Reshaping a nanobody against phospholipase A2 CM-II

The surface our nanobody covered on basic phospholipase A2 CM-II, from Naja mossambica, ran from a partly hydrophobic patch on the first helices, across a glycine-rich loop and a helix bearing acidic side chains, to an aromatic loop. Every structure and outcome here came from computation rather than experiment.

The target sequence: NLYQFKNMIHCTVPSRPWWHFADYGCYCGRGGKGTAVDDLDRCCQVHDNCYGEAEKLGCWPYLTLYKYECSQGKLTCSGGNNKCAAAVCNCDLVAANCFAGARYIDANYNINLKERCQ

The starting nanobody: QVQLQESGGGLVQPGGSLRLSCAASGFTIEDYNMYWVRQAPEKGLEWVSTIRGASGTTYYKDSVKGRFTVSRDNAKNTLYLQMNSLKPEDAAQYYCARILGKVGPGFYRGQGTQVTVSS

Predicted starting complex, target first:
């Protein structure tokens, strides 16, 4: 669920508050079209699409509880997850790790969607 | 201030149809993924459908696929749910919802609109 995703982000990117990823580029938090503005925005685009695939399975990621572990900055999805939990856990794990590897560009926070995301 | 107001519920016979509306203010619905969720008495909140932000791609819970259609009118900032072939198990309080952000707890939703299906 969204609370678990927030904690995954904290696990892999402890240096930034979670809300820095809630309104970034064309795909993080809002938007959903246009060309991703950078690598971090592409992480969010992939995550949005991953959630779309889970929804095709009949799973709603925002209320799906899953089992995961954070140890020394390393995320793992546990083996006891059912179909929905496994799908959503993987979406969030990939995104949290993707965020950790991407450069954060302050100018891409809270951009004008009408001008930049067509 | 984000506000959502649902309307269009009512009493319908099995097999009937209803069209729900959700008027949004304080944000542009095209910028966010929007959801329909429902709650029957003594049950938890159940996801019904999604329409993705700018792409407009739609998804449905299996039990409503082929019967329900989510859509929106971006000029009116309004979300719709067309419900056809209604069944008694569809009876519930229906809400439109927007997530607060990509991460973090909670939803914005309105007061809901009641759908009752009776024989």
């Amino acid at each position: 669920n969204l609370y678990q995703f927030k904690n995954m982000i904290h696990c892999t990117v402890p240096s930034r508050p979670w809300w820095h990823f809630a309104d970034y580029g064309c795909y993080c938090g809002r938007g959903g079209k246009g060309t991703a503005v950078d690598d971090l925005d592409r992480c969010c685009q992939v995550h949005d699409n991953c959630y779309g695939e889970a929804e095709k399975l009949g799973c709603w990621p925002y209320l799906t509880l899953y089992k995961y572990e954070c140890s020394q900055g390393k995320l793992t999805c546990s083996g006891g997850n059912n179909k929905c939990a496994a799908a959503v856990c993987n979406c969030d794990l990939v995104a949290a790790n993707c965020f950790a590897g991407a450069r954060y560009i302050d100018a891409n926070y809270n951009i004008n969607l009408k001008e930049r995301c067509q | 201030q984000v506000q959502l107001q649902e309307s269009g519920g009512g009493l319908v016979q099995p097999g009937g149809s209803l069209r729900l509306s959700c008027a949004a203010s304080g944000f542009t619905i095209e910028d966010y993924n929007m959801y329909w969720v429902r709650q029957a008495p003594e049950k938890g909140l159940e996801w019904v459908s999604t329409i993705r932000g700018a792409s407009g791609t739609t998804y449905y819970k299996d039990s409503v696929k082929g019967r329900f259609t989510v859509s929106r009118d971006n000029a009116k900032n309004t979300l719709y749910l067309q419900m056809n072939s209604l069944k008694p198990e569809d009876a519930a309080q229906y809400y439109c919802a927007r997530i607060l952000g990509k991460v973090g707890p909670g939803f914005y939703r309105g007061q809901g609109t009641q759908v009752t299906v009776s024989s």

Residues were numbered sequentially along each chain, without an antibody scheme. At the outset, binder Y35, V37, W47 and F107 gathered around target W60, binder T50 and Y59 met target E55, and binder R52 and K102 both formed salt bridges with target D48. All mutations were in the binder.

Step 1. Predicted engagement of the target by the R52A variant waned sharply. In CDR2, arginine had given target D48 a salt bridge, close packing and a hydrogen bond to its backbone. With alanine, no reliable pose emerged, suggesting that the long side chain was an anchor. R52 stayed.

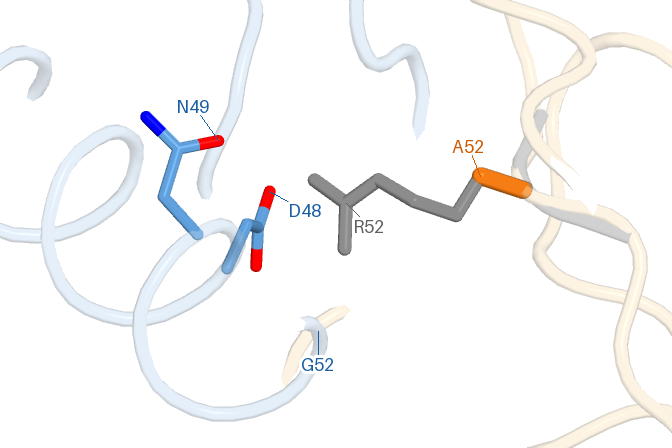
R52A laid onto the earlier pose near target D48, N49 and G52, with the old side chain gray, the new one orange and target residues blue. Throughout, dashed lines are the polar contacts of just the one model drawn; the description keeps to bonds found in a majority of the models.

Step 2. I99P+K102I made modelled binding stronger. In CDR3, proline kept contact with target Y62 but released L2, while isoleucine traded lysine's salt bridge for packing against target F5, A22 and G29. A nonpolar side chain plausibly suited that patch, though neither mutation was tested alone. Both were carried forward.

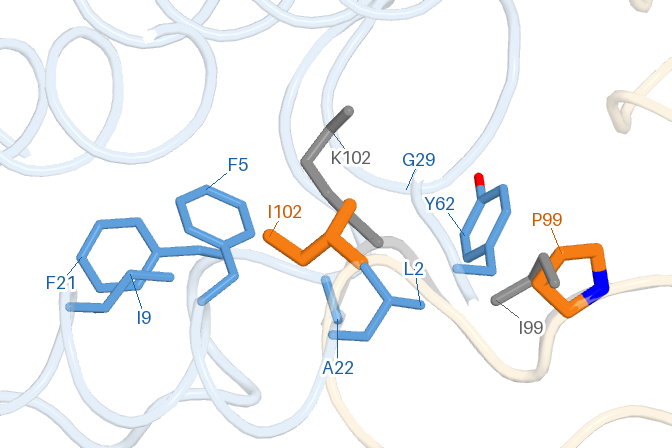
I99P+K102I among target L2, F5, A22, G29 and Y62.

Step 3. From I102F+V103S, essentially no effect on affinity was expected. Phenylalanine lay against target D23 and Y109 instead of isoleucine's patch, and serine gave up valine's contacts with target K6 and W18. Elsewhere, a hydrogen bond formed to target N49 and another broke at Y62. Gains perhaps balanced losses, and neither mutation was kept.

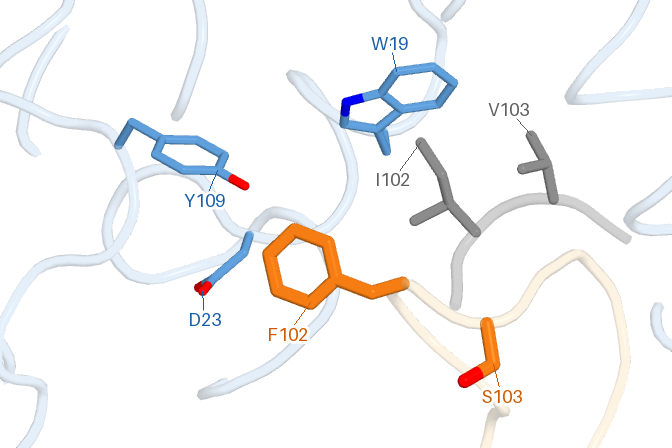
I102F+V103S near target W19, D23 and Y109, with the old binder laid onto the new pose.

Step 4. Given Y59Q+G104I, computed binding stayed about level. In CDR2, glutamine replaced tyrosine's packing against target G52 and E55 with hydrogen bonds, still touching K56. In CDR3, isoleucine reached target W18, while binder V103 left target K6. These looked like even exchanges, and the best design so far stood.

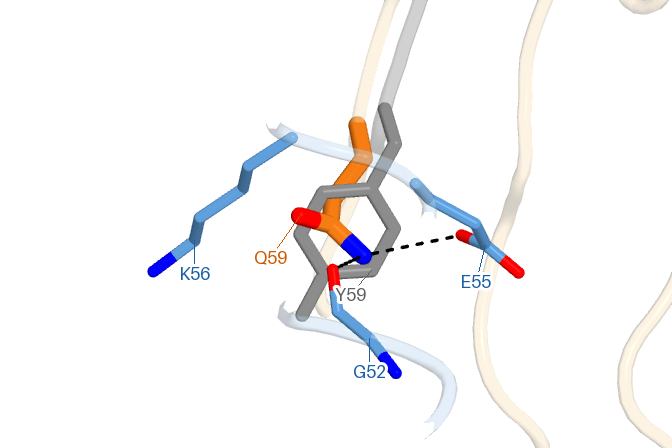
Y59Q beside target G52, E55 and K56.

Step 5. Modelled engagement by the Y35R+I102F+V103M variant fell steeply. CDR1's tyrosine had rested against target W60 and Y62 and hydrogen-bonded to the latter. Arginine may have suited that aromatic loop poorly, but with simultaneous mutations and no trustworthy pose, the cause remained open. All were discarded.

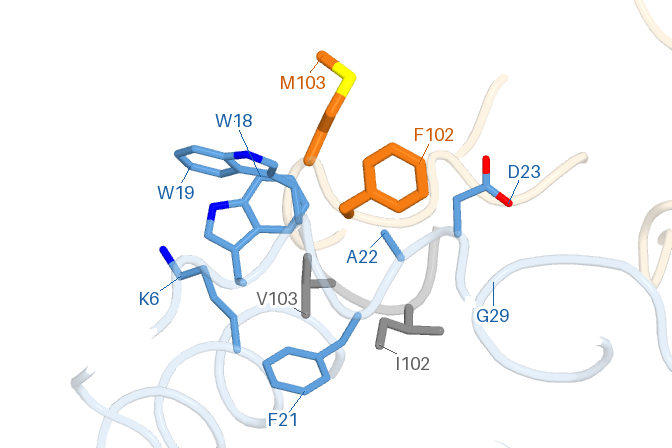
I102F+V103M laid onto the earlier pose near target K6, W18, A22 and D23.

Step 6. A54G made predicted binding stronger. This CDR2 alanine had touched target K33, whereas glycine restored the starting design's backbone hydrogen bond to target G31. Binder S55 also gained a backbone bond with target G32, and binder E30 a salt bridge with target K33. Glycine's flexibility probably let the loops settle together, and it was kept.

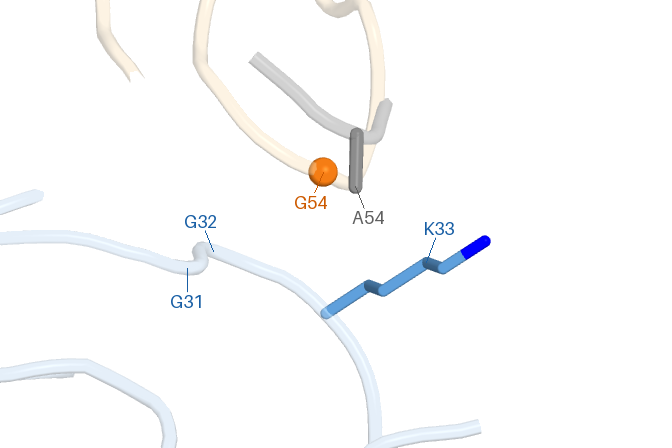
A54G beside target G31, G32 and K33.

Step 7. The computed effect of R52Y+Y59R+P99L on affinity was severely detrimental. The replaced residues had held target D48, the helix around E55, and Y62, respectively, and the variant could not be placed with confidence. Removing R52 echoed step 1, although the other mutations may have contributed. None survived.

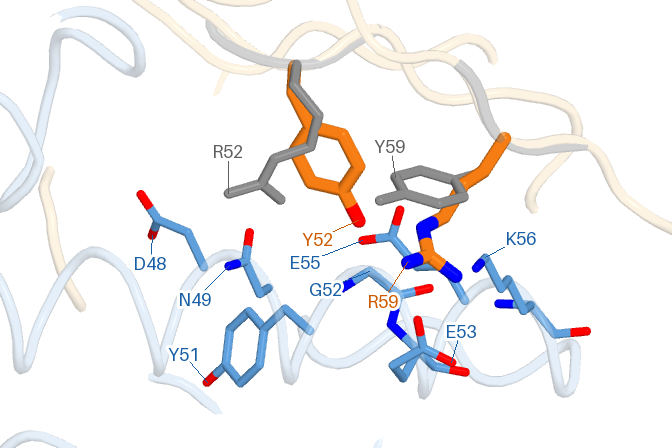
R52Y+Y59R laid onto the earlier pose near target D48, G52, E55 and K56.

Step 8. With N33F+P105W, predicted binding dropped a long way. Tryptophan simply retained proline's contact with target Y3. In CDR1, where asparagine had no stable partner, phenylalanine pressed against target D48, and binder R52 exchanged its salt bridge for a hydrogen bond to target N49. Crowding a charged group with a nonpolar ring may have been costly. The pair was rejected.

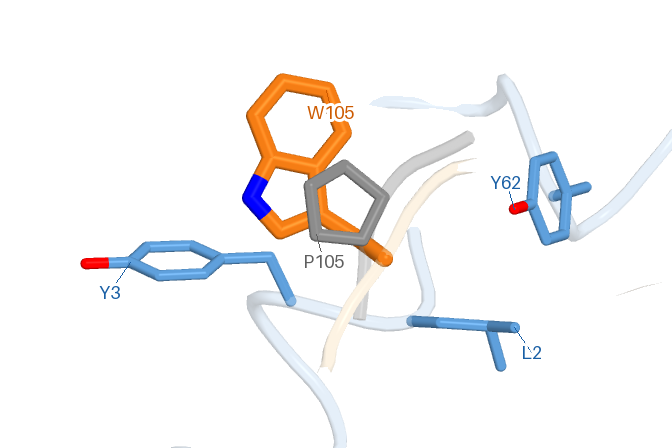
P105W beside target L2, Y3 and Y62.

Step 9. Engagement by the G53S+I102R variant waned in the prediction. Serine hydrogen-bonded to the backbone of target G31. Where isoleucine had touched target A22, arginine reached F5, Y27, C28 and C44 and paired with D48. However, binder R52 lost its salt bridge, and binder G54 and S55 their backbone bonds. Those losses possibly outweighed the gains, and both mutations were dropped.

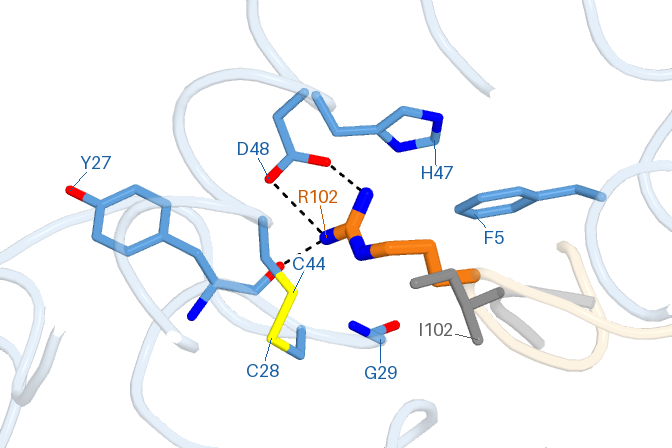
I102R among target F5, Y27, C28, C44 and D48.

Step 10. G53L+G54Y made computed binding much weaker. Both bulky side chains lay against target G31 and G32, but the backbone bond from binder position 54 vanished. So did binder E30's salt bridge and the packing against target D48 and L113. This CDR2 turn apparently had little room to spare, and its glycines remained.

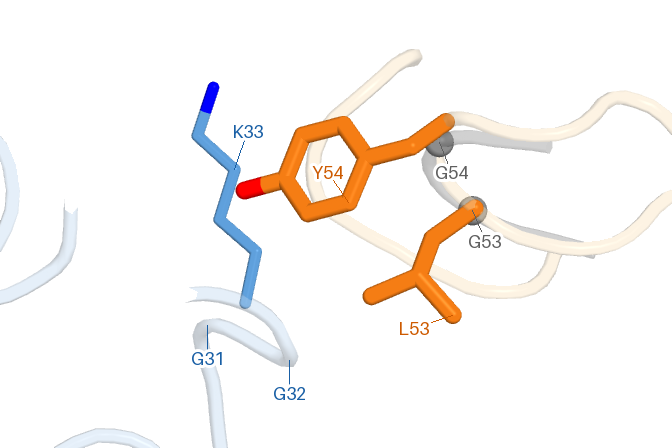
G53L+G54Y near target G31, G32 and K33, with the old binder laid onto the new pose.

Step 11. The expected effect of N33H+S55D on affinity was beneficial. Histidine only grazed target D48, and aspartate brushed target G32 and K33, giving up serine's backbone bond. Binder R52 again swapped its salt bridge for a hydrogen bond to target N49. Aspartate might have complemented the nearby lysine, but the contacts did not explain the gain. Both mutations joined the best design so far.

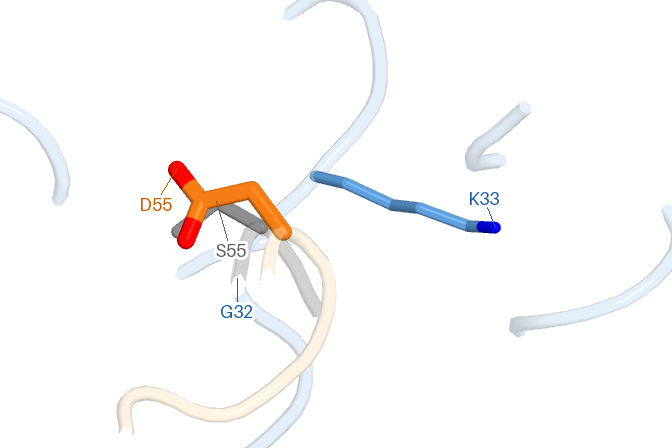
S55D beside target G32 and K33.

Step 12. Given T57A+I102R+P105L, modelled binding dropped. Binder position 57, in CDR2, had no lasting target contact before or after. Arginine leaned on target W18 and A22, which isoleucine had by now only skimmed, and leucine added target L2 to proline's contact with Y3. The added packing left the decline unexplained, and the variant was set aside.

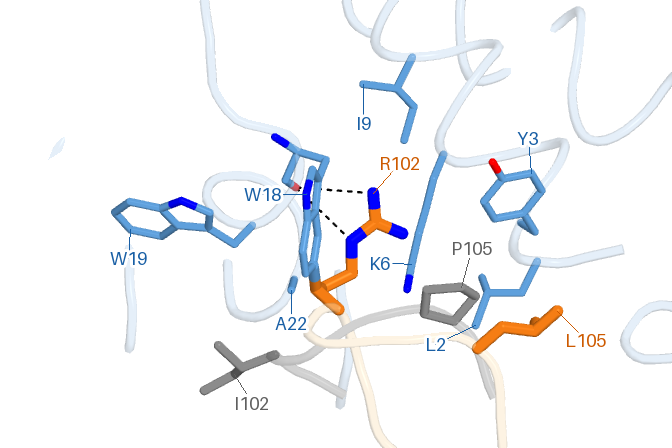
I102R+P105L among target L2, Y3, W18 and A22.

Step 13. Computed engagement by the G104F+F107V variant weakened. In CDR3, the new phenylalanine scarcely reached target L2, adding little over glycine. Valine touched target W60 and Y62, but perhaps substituted poorly for a broad ring against that tryptophan. Neither mutation was retained.

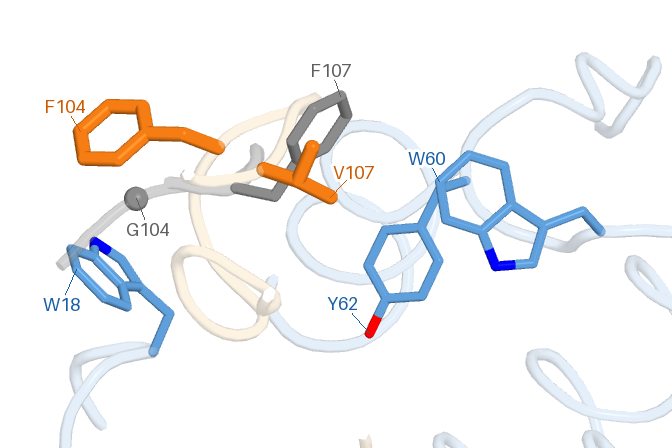
G104F+F107V near target W18, W60 and Y62.

Step 14. P99I+F107Y made predicted binding weaker. Isoleucine recovered its original contact with target L2, while tyrosine sat against target Y62 instead of W60. Together with step 13, this hinted at a preference for binder F107, though neither step isolated it. The best design so far was unchanged.

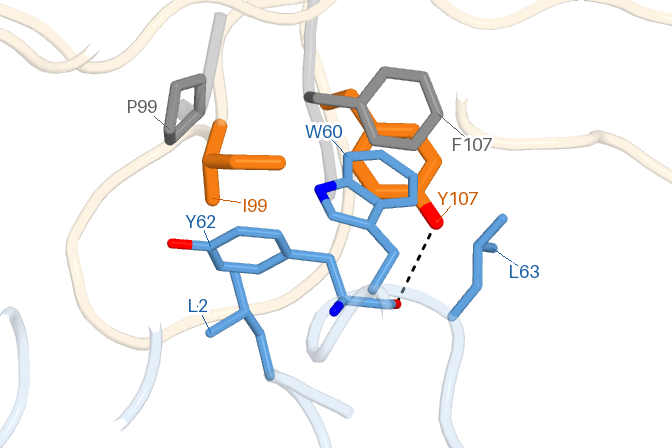
P99I+F107Y among target L2, W60, Y62 and L63.

Step 15. The modelled effect of L100K+I102R+P105L on affinity was beneficial. Going beyond isoleucine's light contacts, arginine packed against target A22, formed a salt bridge with D23 and hydrogen-bonded to Y109. Leucine spread from target Y3 to K6 and W18. Binder position 100 still had no steady partner, but step 12 had combined the same arginine and leucine with T57A. Lysine may therefore have repositioned CDR3, or T57A may have done harm. The whole set was kept.

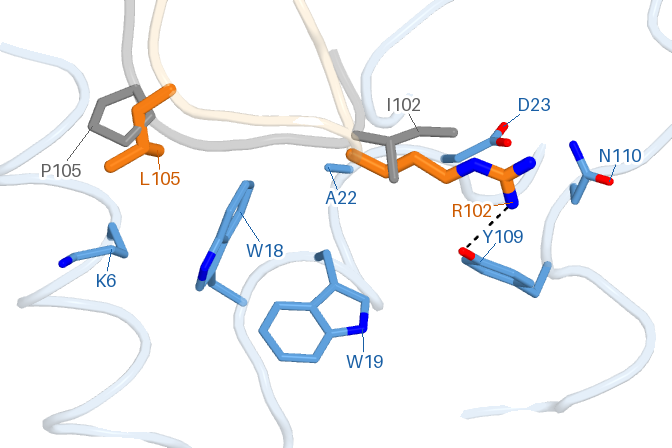
I102R+P105L among target K6, W18, A22, D23 and Y109.

Step 16. With G101N, predicted binding dropped sharply. Asparagine settled against target A22, which glycine had hardly reached, but binder R102 lost its packing against target D23 and its bond to Y109, and binder L105 left target W18. Despite contacts gained elsewhere, CDR3 seemed to need glycine here to position its neighbours. G101 stayed.

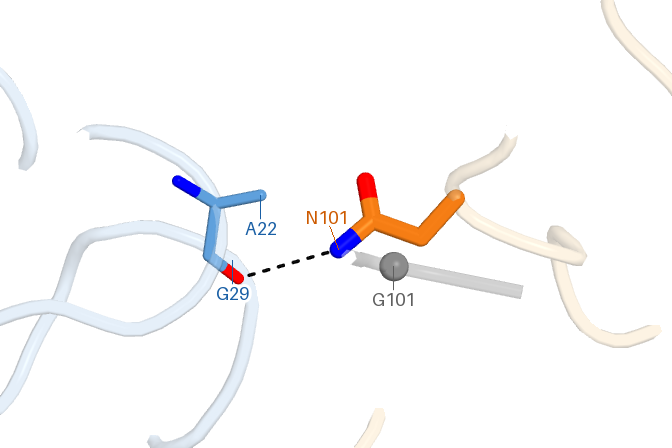
G101N beside target A22 and G29.

The best design overall came from step 15. It carried N33H+A54G+S55D+I99P+L100K+K102R+P105L and was predicted to bind far better than the start, with a confidently modelled interface.

Its sequence: QVQLQESGGGLVQPGGSLRLSCAASGFTIEDYHMYWVRQAPEKGLEWVSTIRGGDGTTYYKDSVKGRFTVSRDNAKNTLYLQMNSLKPEDAAQYYCARPKGRVGLGFYRGQGTQVTVSS

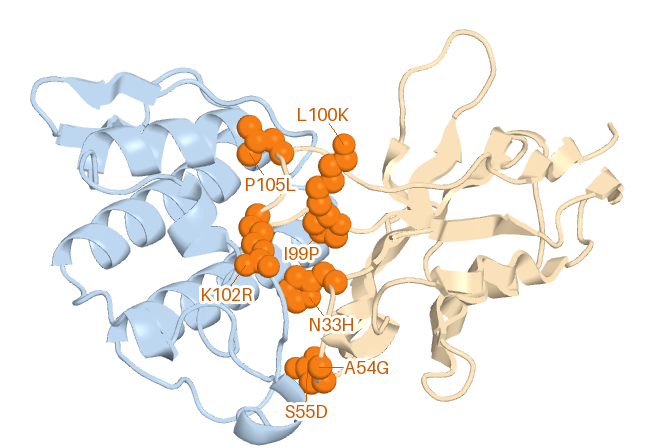
The final complex, with the target pale blue, the binder pale orange and side chains that differ from the start as orange spheres.

So what did this target want? The predictions favored arginine at binder position 52 against target D48, even without a persistent salt bridge, and glycine at binder positions 54 and 101, where the loops approached the target closely. Aromatic binder residues Y35, W47 and F107 carried the interface around target W60, while binder T50 and Y59 held target E55. In combination with binder K100, the predictions also favored R102 reaching target D23 and Y109, and hydrophobic L105 covering target Y3 and W18. They argued against removing binder R52 or enlarging G101 and, less certainly because mutations came together, against bulk at binder positions 53 and 54, phenylalanine at 33, and replacing Y35 or F107.